The binder covered a surface of a bacterial CinA C-terminal domain-containing protein where an exposed β-strand ran beside a helical patch rich in arginine. All structures and binding effects described here were inferred by computation, not observed.

Target sequence: MTGDSVARKIGRSLIRNQLTLSVCESCTGGMLGTLITSIPGSSEYFVGGILAYSDAIKKRVVGVKARTIRQFGAVSTQVAREMALAVKRRMMSHIGIGITGIAGPSGGSKEKPVGLVYIGLAMKRRIVVRKFVFKGGREAIRRSACKQALMLLHEVLHET

Starting minibinder sequence: MIEEILKGFTVSGDEDESFDNVEDVVELLEKNGYDLLDLEELSDNKFKMIFDYKGKKHYLIVKLTDDNKVEILKSYIKD

Modelled complex:
Amino acid sequence: MTGDSVARKIGRSLIRNQLTLSVCESCTGGMLGTLITSIPGSSEYFVGGILAYSDAIKKRVVGVKARTIRQFGAVSTQVAREMALAVKRRMMSHIGIGITGIAGPSGGSKEKPVGLVYIGLAMKRRIVVRKFVFKGGREAIRRSACKQALMLLHEVLHET
Amino acid sequence: MIEEILKGFTVSGDEDESFDNVEDVVELLEKNGYDLLDLEELSDNKFKMIFDYKGKKHYLIVKLTDDNKVEILKSYIKD
């Protein structure tokens, strides 16, 4: 399923269920918001987001706890969860998505390699976090992260 | 292992937002190396959690009691 195809399916489902969506992006640089808004009518469900490209902005603007970043690093399950929860609360949306990761070509380590991305999804009664290690170059990693964020949302919206 | 970590643990009882008190449970387990994969509120004060720990999924269902204790209803490991 292509990223554009998933974004269309998500849009139809959000409209049908009267749900709103916000995003908090780091390594994807605004690409997720661009993908969502490429669908005509997306303003009916997409309320906005925060591009939290630095740790300082994650702390000051998003409200990610400083101790969480100190203990687990900015690329972690915990930060992805806090980004998703915080953007949902700040934007007053039903659903929040948080993405943090290492798009490369530098910035990786043995423990946290290039391509490592955490995606958090928060809604009224549920929080989900997923870890990925994508292959390819910087742009391929960023595109894969956006696609998987939308696929995660699609999965959660269609669970019985 | 989760049972020993949670033995006698109490949550703060200060609840301003959804998940505030169960977040105390999540934070304690995260300090012990468990990574949250899924958290779901099943009913008032009853939560299902799934953690990754050393490559295995650990399932936990708890109830937060009126006196801020954590009652483990179910705890198991699944590959």

The binder's first strand paired with the target through backbone hydrogen bonds from L37, L39 and E41 to target V129, I127 and R125, respectively. Its second helix offered acidic side chains to target K65, R67 and R81. All mutations below were in the binder.

## Candidate 1: L36V

For L36V against the starting design, the predicted binding advantage went to the starting design. On the pairing strand, leucine had only grazed target T77, R81 and V129. Valine packed against R81, but binder S18 lost its backbone hydrogen bond to target R89, which may have outweighed the gain.

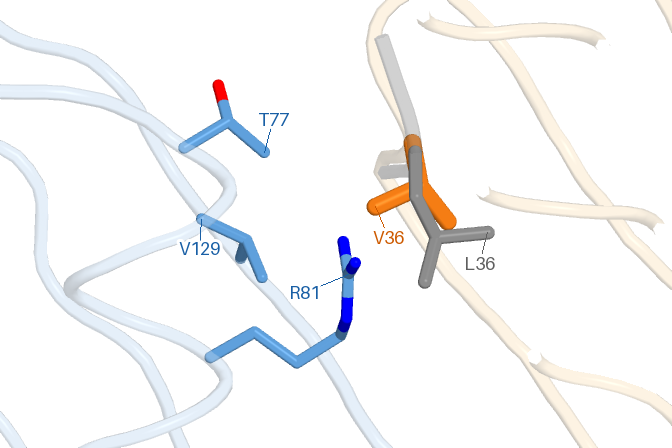
L36V near target T77, R81 and V129, with the old side chain gray, the new one orange and target residues blue. In every panel, a dashed line is a polar contact in that particular model; the description keeps to bonds found in a majority of the models.

## Candidate 2: D38L

With D38L, the binder was predicted to lose binding strength. This strand aspartate had formed a salt bridge with target R126, whereas leucine could only rest against it. Binder S18 and F19 also lost contacts. Nonpolar packing seemed a poor substitute for the charge pair.

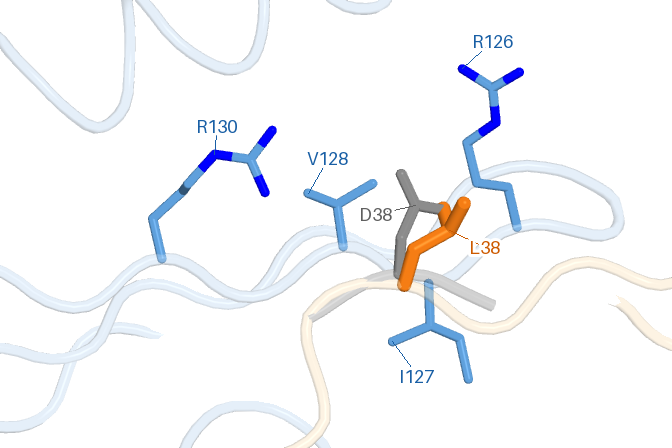
D38L with target R126, I127, V128 and R130.

## Candidate 3: E17D+E40K

Here E17D+E40K raised predicted binding, and the pair became the running best. Shortening the acid at loop position 17 moved its salt bridge from target R89 to R125. On the strand, E40 had scarcely reached the target, while lysine packed against target R126 despite their like charges. Neither mutation was tested alone, so the credit could not be divided.

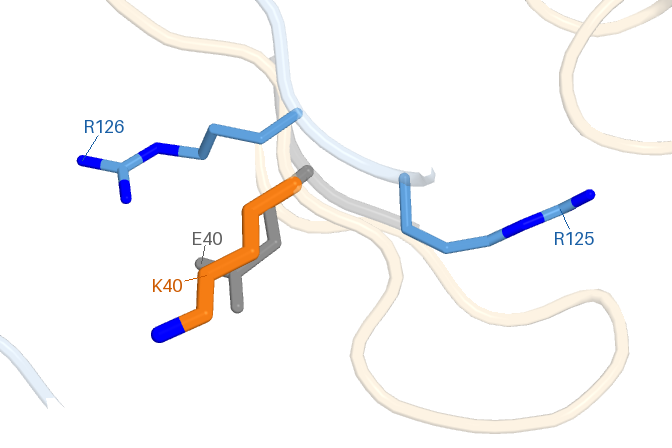
E40K beside target R125 and R126.

## Candidate 4: E23D+K40E

Between E23D+K40E and the running best, predicted binding was about tied, and neither mutation was kept. Helix residue E23, then only brushing the target, became an aspartate that bridged target K65 and R81. Glutamate at 40 kept the packing on target R126 without the repulsion. These apparent gains may have been offset as binder D35 lost its contacts with target T77 and Q78.

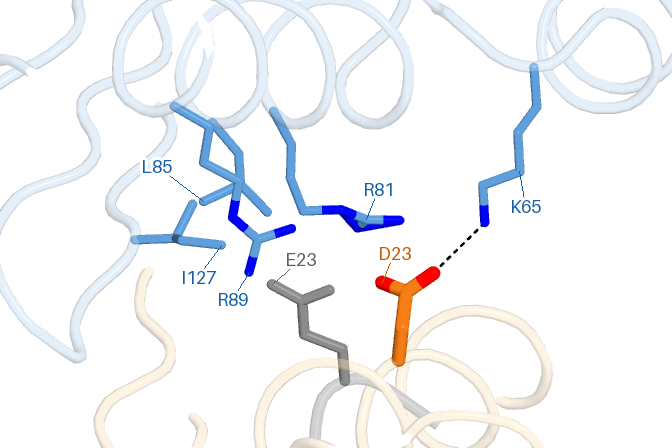
E23D with target K65, R81, L85, R89 and I127.

## Candidate 5: D17R+L36Y

Taking on D17R+L36Y brought a large predicted loss of binding. D17 had paired with target R125 and L36 had packed against target I127, but the variant could not be placed reliably on the target. Charge reversal or crowding by tyrosine could have been responsible.

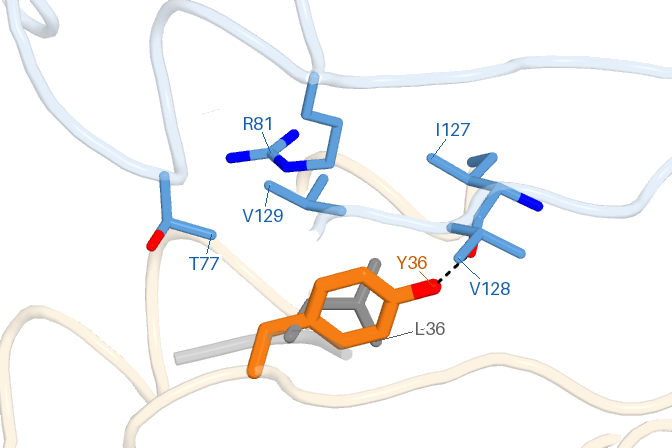
L36Y with target T77, R81, I127, V128 and V129.

## Candidate 6: D38A

D38A lowered predicted binding. Alanine gave up both the salt bridge and the packing with target R126, barely reaching target I127 and V128. Neighbouring binder L37 also lost its backbone hydrogen bond to target R130. As with leucine, removing the acid appeared costly.

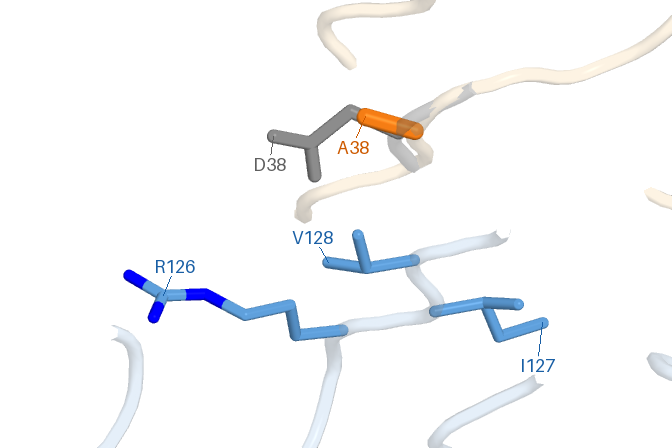
D38A beside target R126, I127 and V128.

## Candidate 7: L36V+D38L

Against L36V+D38L, the running best held a large advantage in predicted binding. Valine lost leucine's packing on target I127, and L38 touched target R126 without pairing with its charge. Bonds from binder E27 to target R67 and from binder L37 to target R130 also disappeared. Each mutation had been unfavorable in the starting design, and their costs plausibly added up.

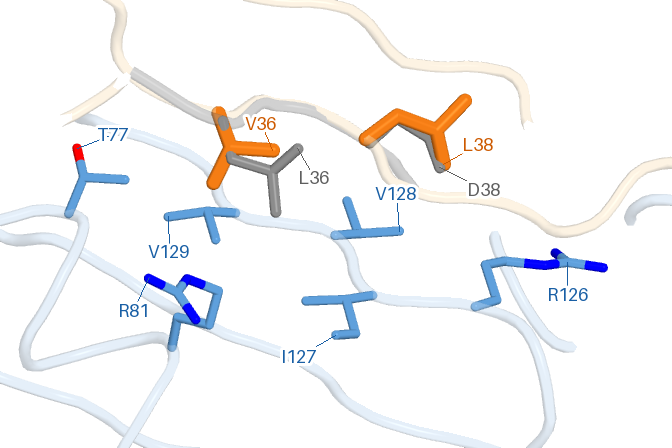
L36V+D38L with target T77, R81, R126, I127, V128 and V129.

## Candidate 8: Y53F

Adopting Y53F left predicted binding essentially unchanged, and it was not retained. On the binder's second strand, neither ring made lasting contact with the target, so the missing hydroxyl presumably mattered little.

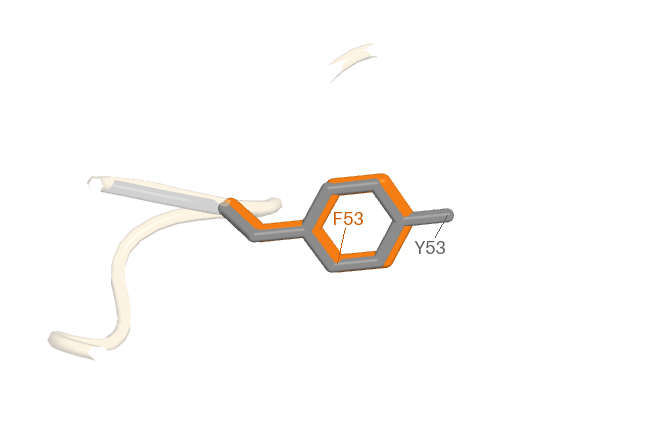
Y53F, with no target residue near enough to be drawn.

## Candidate 9: E27D+E41K

Here E27D+E41K reduced predicted binding. The shorter helix acid kept its bridge to target K65 but exchanged target R67 for R81. Lysine at 41 preserved the strand pairing yet lost the salt bridge that glutamate had been making with target R125, and binder D17 lost its own. Leaving R125 without these partners may have outweighed new backbone bonds to it, although E27D could also have contributed.

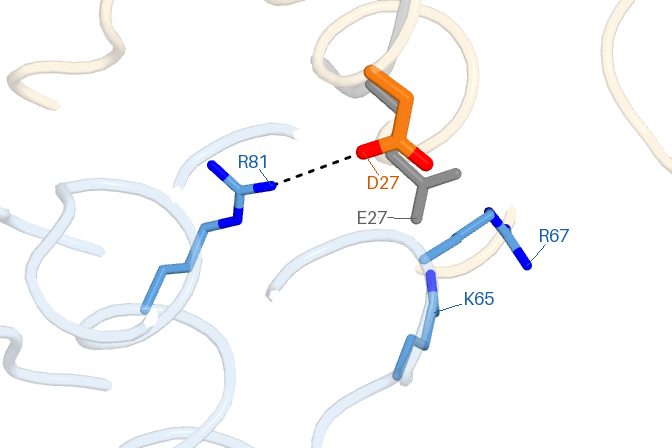
E27D with target K65, R67 and R81.

## Candidate 10: D35T

For D35T against the running best, predicted binding favored the running best. Threonine at this strand position still packed on target T77 but lacked aspartate's hydrogen bond to target Q78. Candidate 4 had lost that bond without a net penalty, so the missing negative charge may also have mattered.

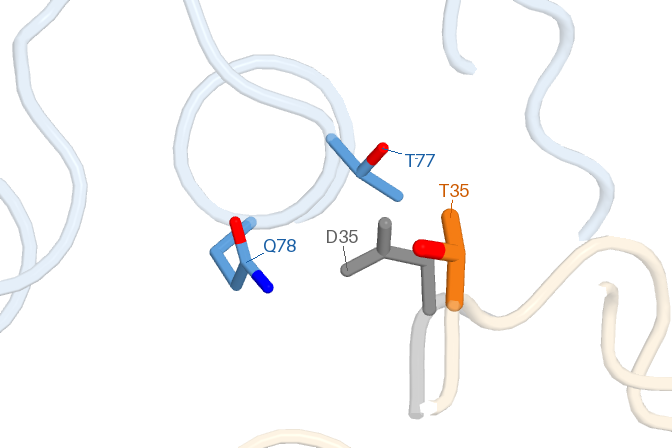
D35T beside target T77 and Q78.

## Candidate 11: D17W

With D17W, the expected result was weaker binding. Tryptophan gave up the salt bridge to target R125 and merely skimmed target K124, while binder D35 slipped off target T77. This loop position seemed better served by an acid than by a large ring.

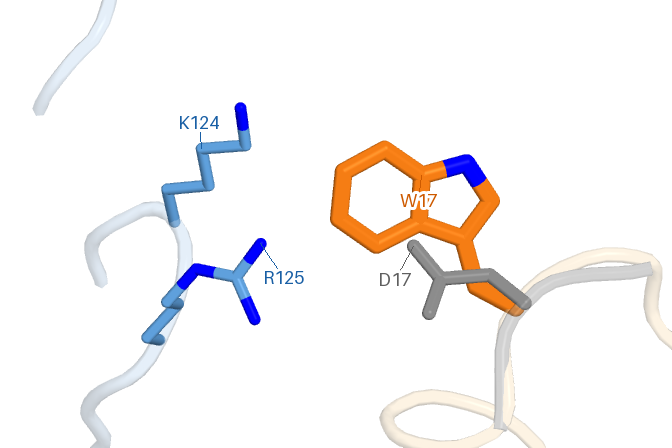
D17W near target K124 and R125.

## Candidate 12: K31R

K31R held predicted binding about steady and was not carried forward. Both side chains at this helix position only grazed target Q71 and F72. Salt bridges from binder D20 to target R89 and from binder E27 to target R67 vanished, suggesting that neither was essential.

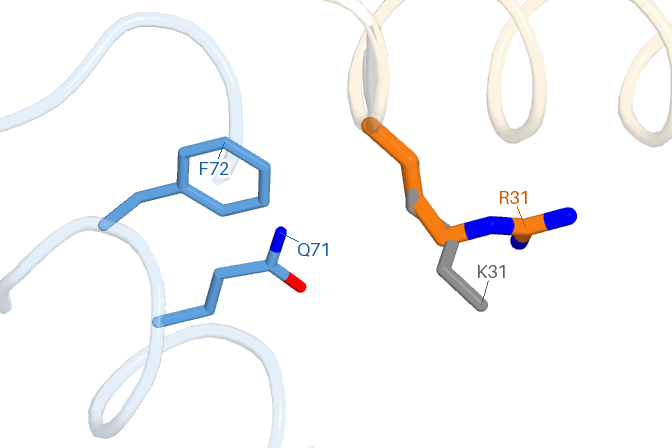
K31R near target Q71 and F72.

## Candidate 13: E27L

For E27L against the running best, the predicted binding advantage went to the variant, which became the new running best. Glutamate had bridged target K65 and R67, whereas leucine packed against target F72. Binder E30 gained a hydrogen bond to target Q78 and binder L36 packed on target R81, although binder D35 lost its contacts. Covering an aromatic ring was probably worth more than salt bridges that had to compete with water.

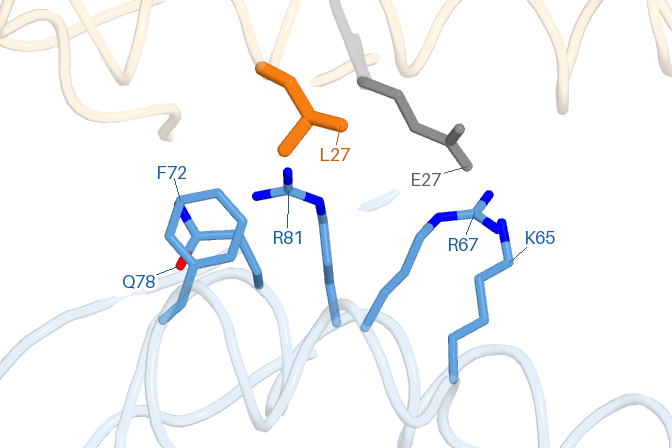
E27L with target K65, R67, F72, Q78 and R81.

## Candidate 14: L37K

Introducing L37K led to a predicted loss of binding. Lysine kept leucine's backbone hydrogen bonds to target V129 and R130, so the local contacts did not explain the result. Farther away, binder L27 came off target F72, which may have contributed.

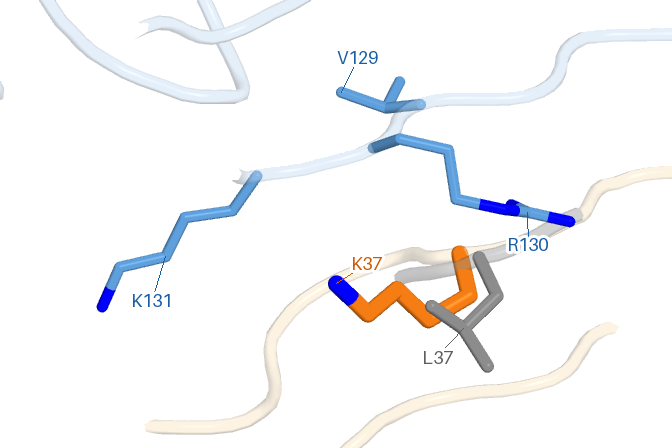
L37K beside target V129, R130 and K131.

## Candidate 15: E30N+D38E

Here E30N+D38E lowered predicted binding. On the helix, asparagine reduced the salt bridge with target R81 to a hydrogen bond and lost the hydrogen bond to target Q78. It packed on target F72, while binder L27 no longer did. E38 retained the bridge to target R126 and added packing on target V128. The contacts pointed toward position 30, but neither mutation was isolated.

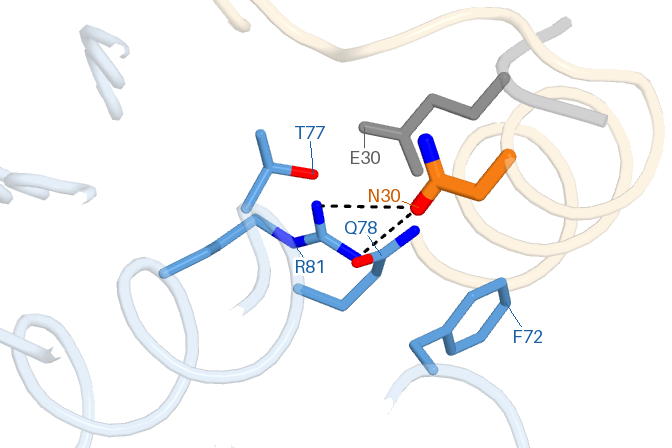
E30N with target F72, T77, Q78 and R81.

## Candidate 16: E30K+L39G

Against E30K+L39G, predicted binding strongly favored the running best. Lysine packed on target F72 and Q78 but lost glutamate's bonds to Q78 and R81. Glycine kept the backbone pairing with target I127 but had no side chain to pack against it. Binder L27 and L36 lost their packing too. Both the helix and the strand appeared to have loosened their hold.

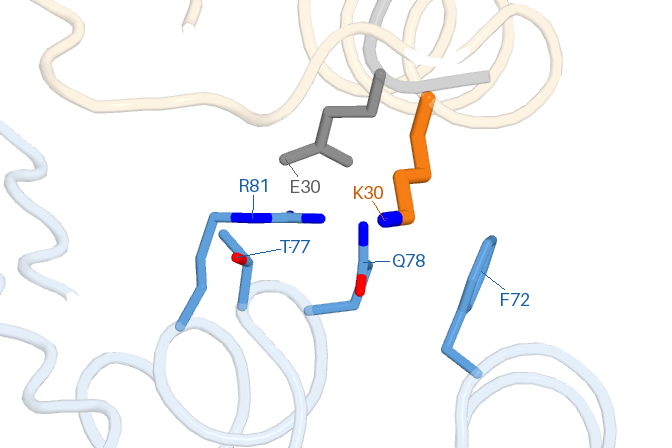
E30K with target F72, T77, Q78 and R81.

## The resulting design

The best design overall was candidate 13, carrying E17D+E27L+E40K. It was predicted to bind better than the starting design, and its interface was modelled with confidence.

Final sequence: MIEEILKGFTVSGDEDDSFDNVEDVVLLLEKNGYDLLDLKELSDNKFKMIFDYKGKKHYLIVKLTDDNKVEILKSYIKD

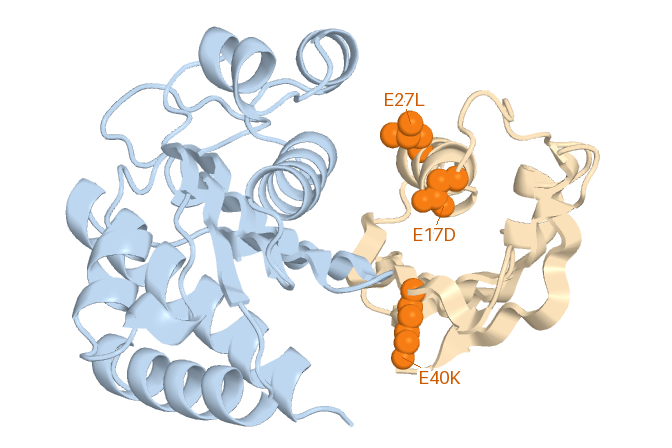
The whole complex, with the target pale blue, the binder pale orange and side chains differing from the start as orange spheres.

## What the target wanted

The predictions favored a binder strand paired with target R125 to V129 through positions 37, 39 and 41, with leucine retained at 36, 37 and 39. Nonpolar side chains also suited position 27, where leucine covered target F72, and position 19, where the unmutated phenylalanine lay against target R125, R126 and I127.

Around this core, the predictions favored acids facing arginines: D38 for target R126, D17 and E41 for target R125, and E30 for target R81. Evidence was most direct at 17 and 38, since 30 and 41 changed only in double mutants. Aspartate was also preferred to threonine at 35, while conservative swaps at 31 and 53 made little difference.

The changes to avoid were removing or reversing those acids, shortening L36 and placing lysine at 37. Yet not every salt bridge was worth keeping: beside target F72, the predictions preferred a hydrophobic contact.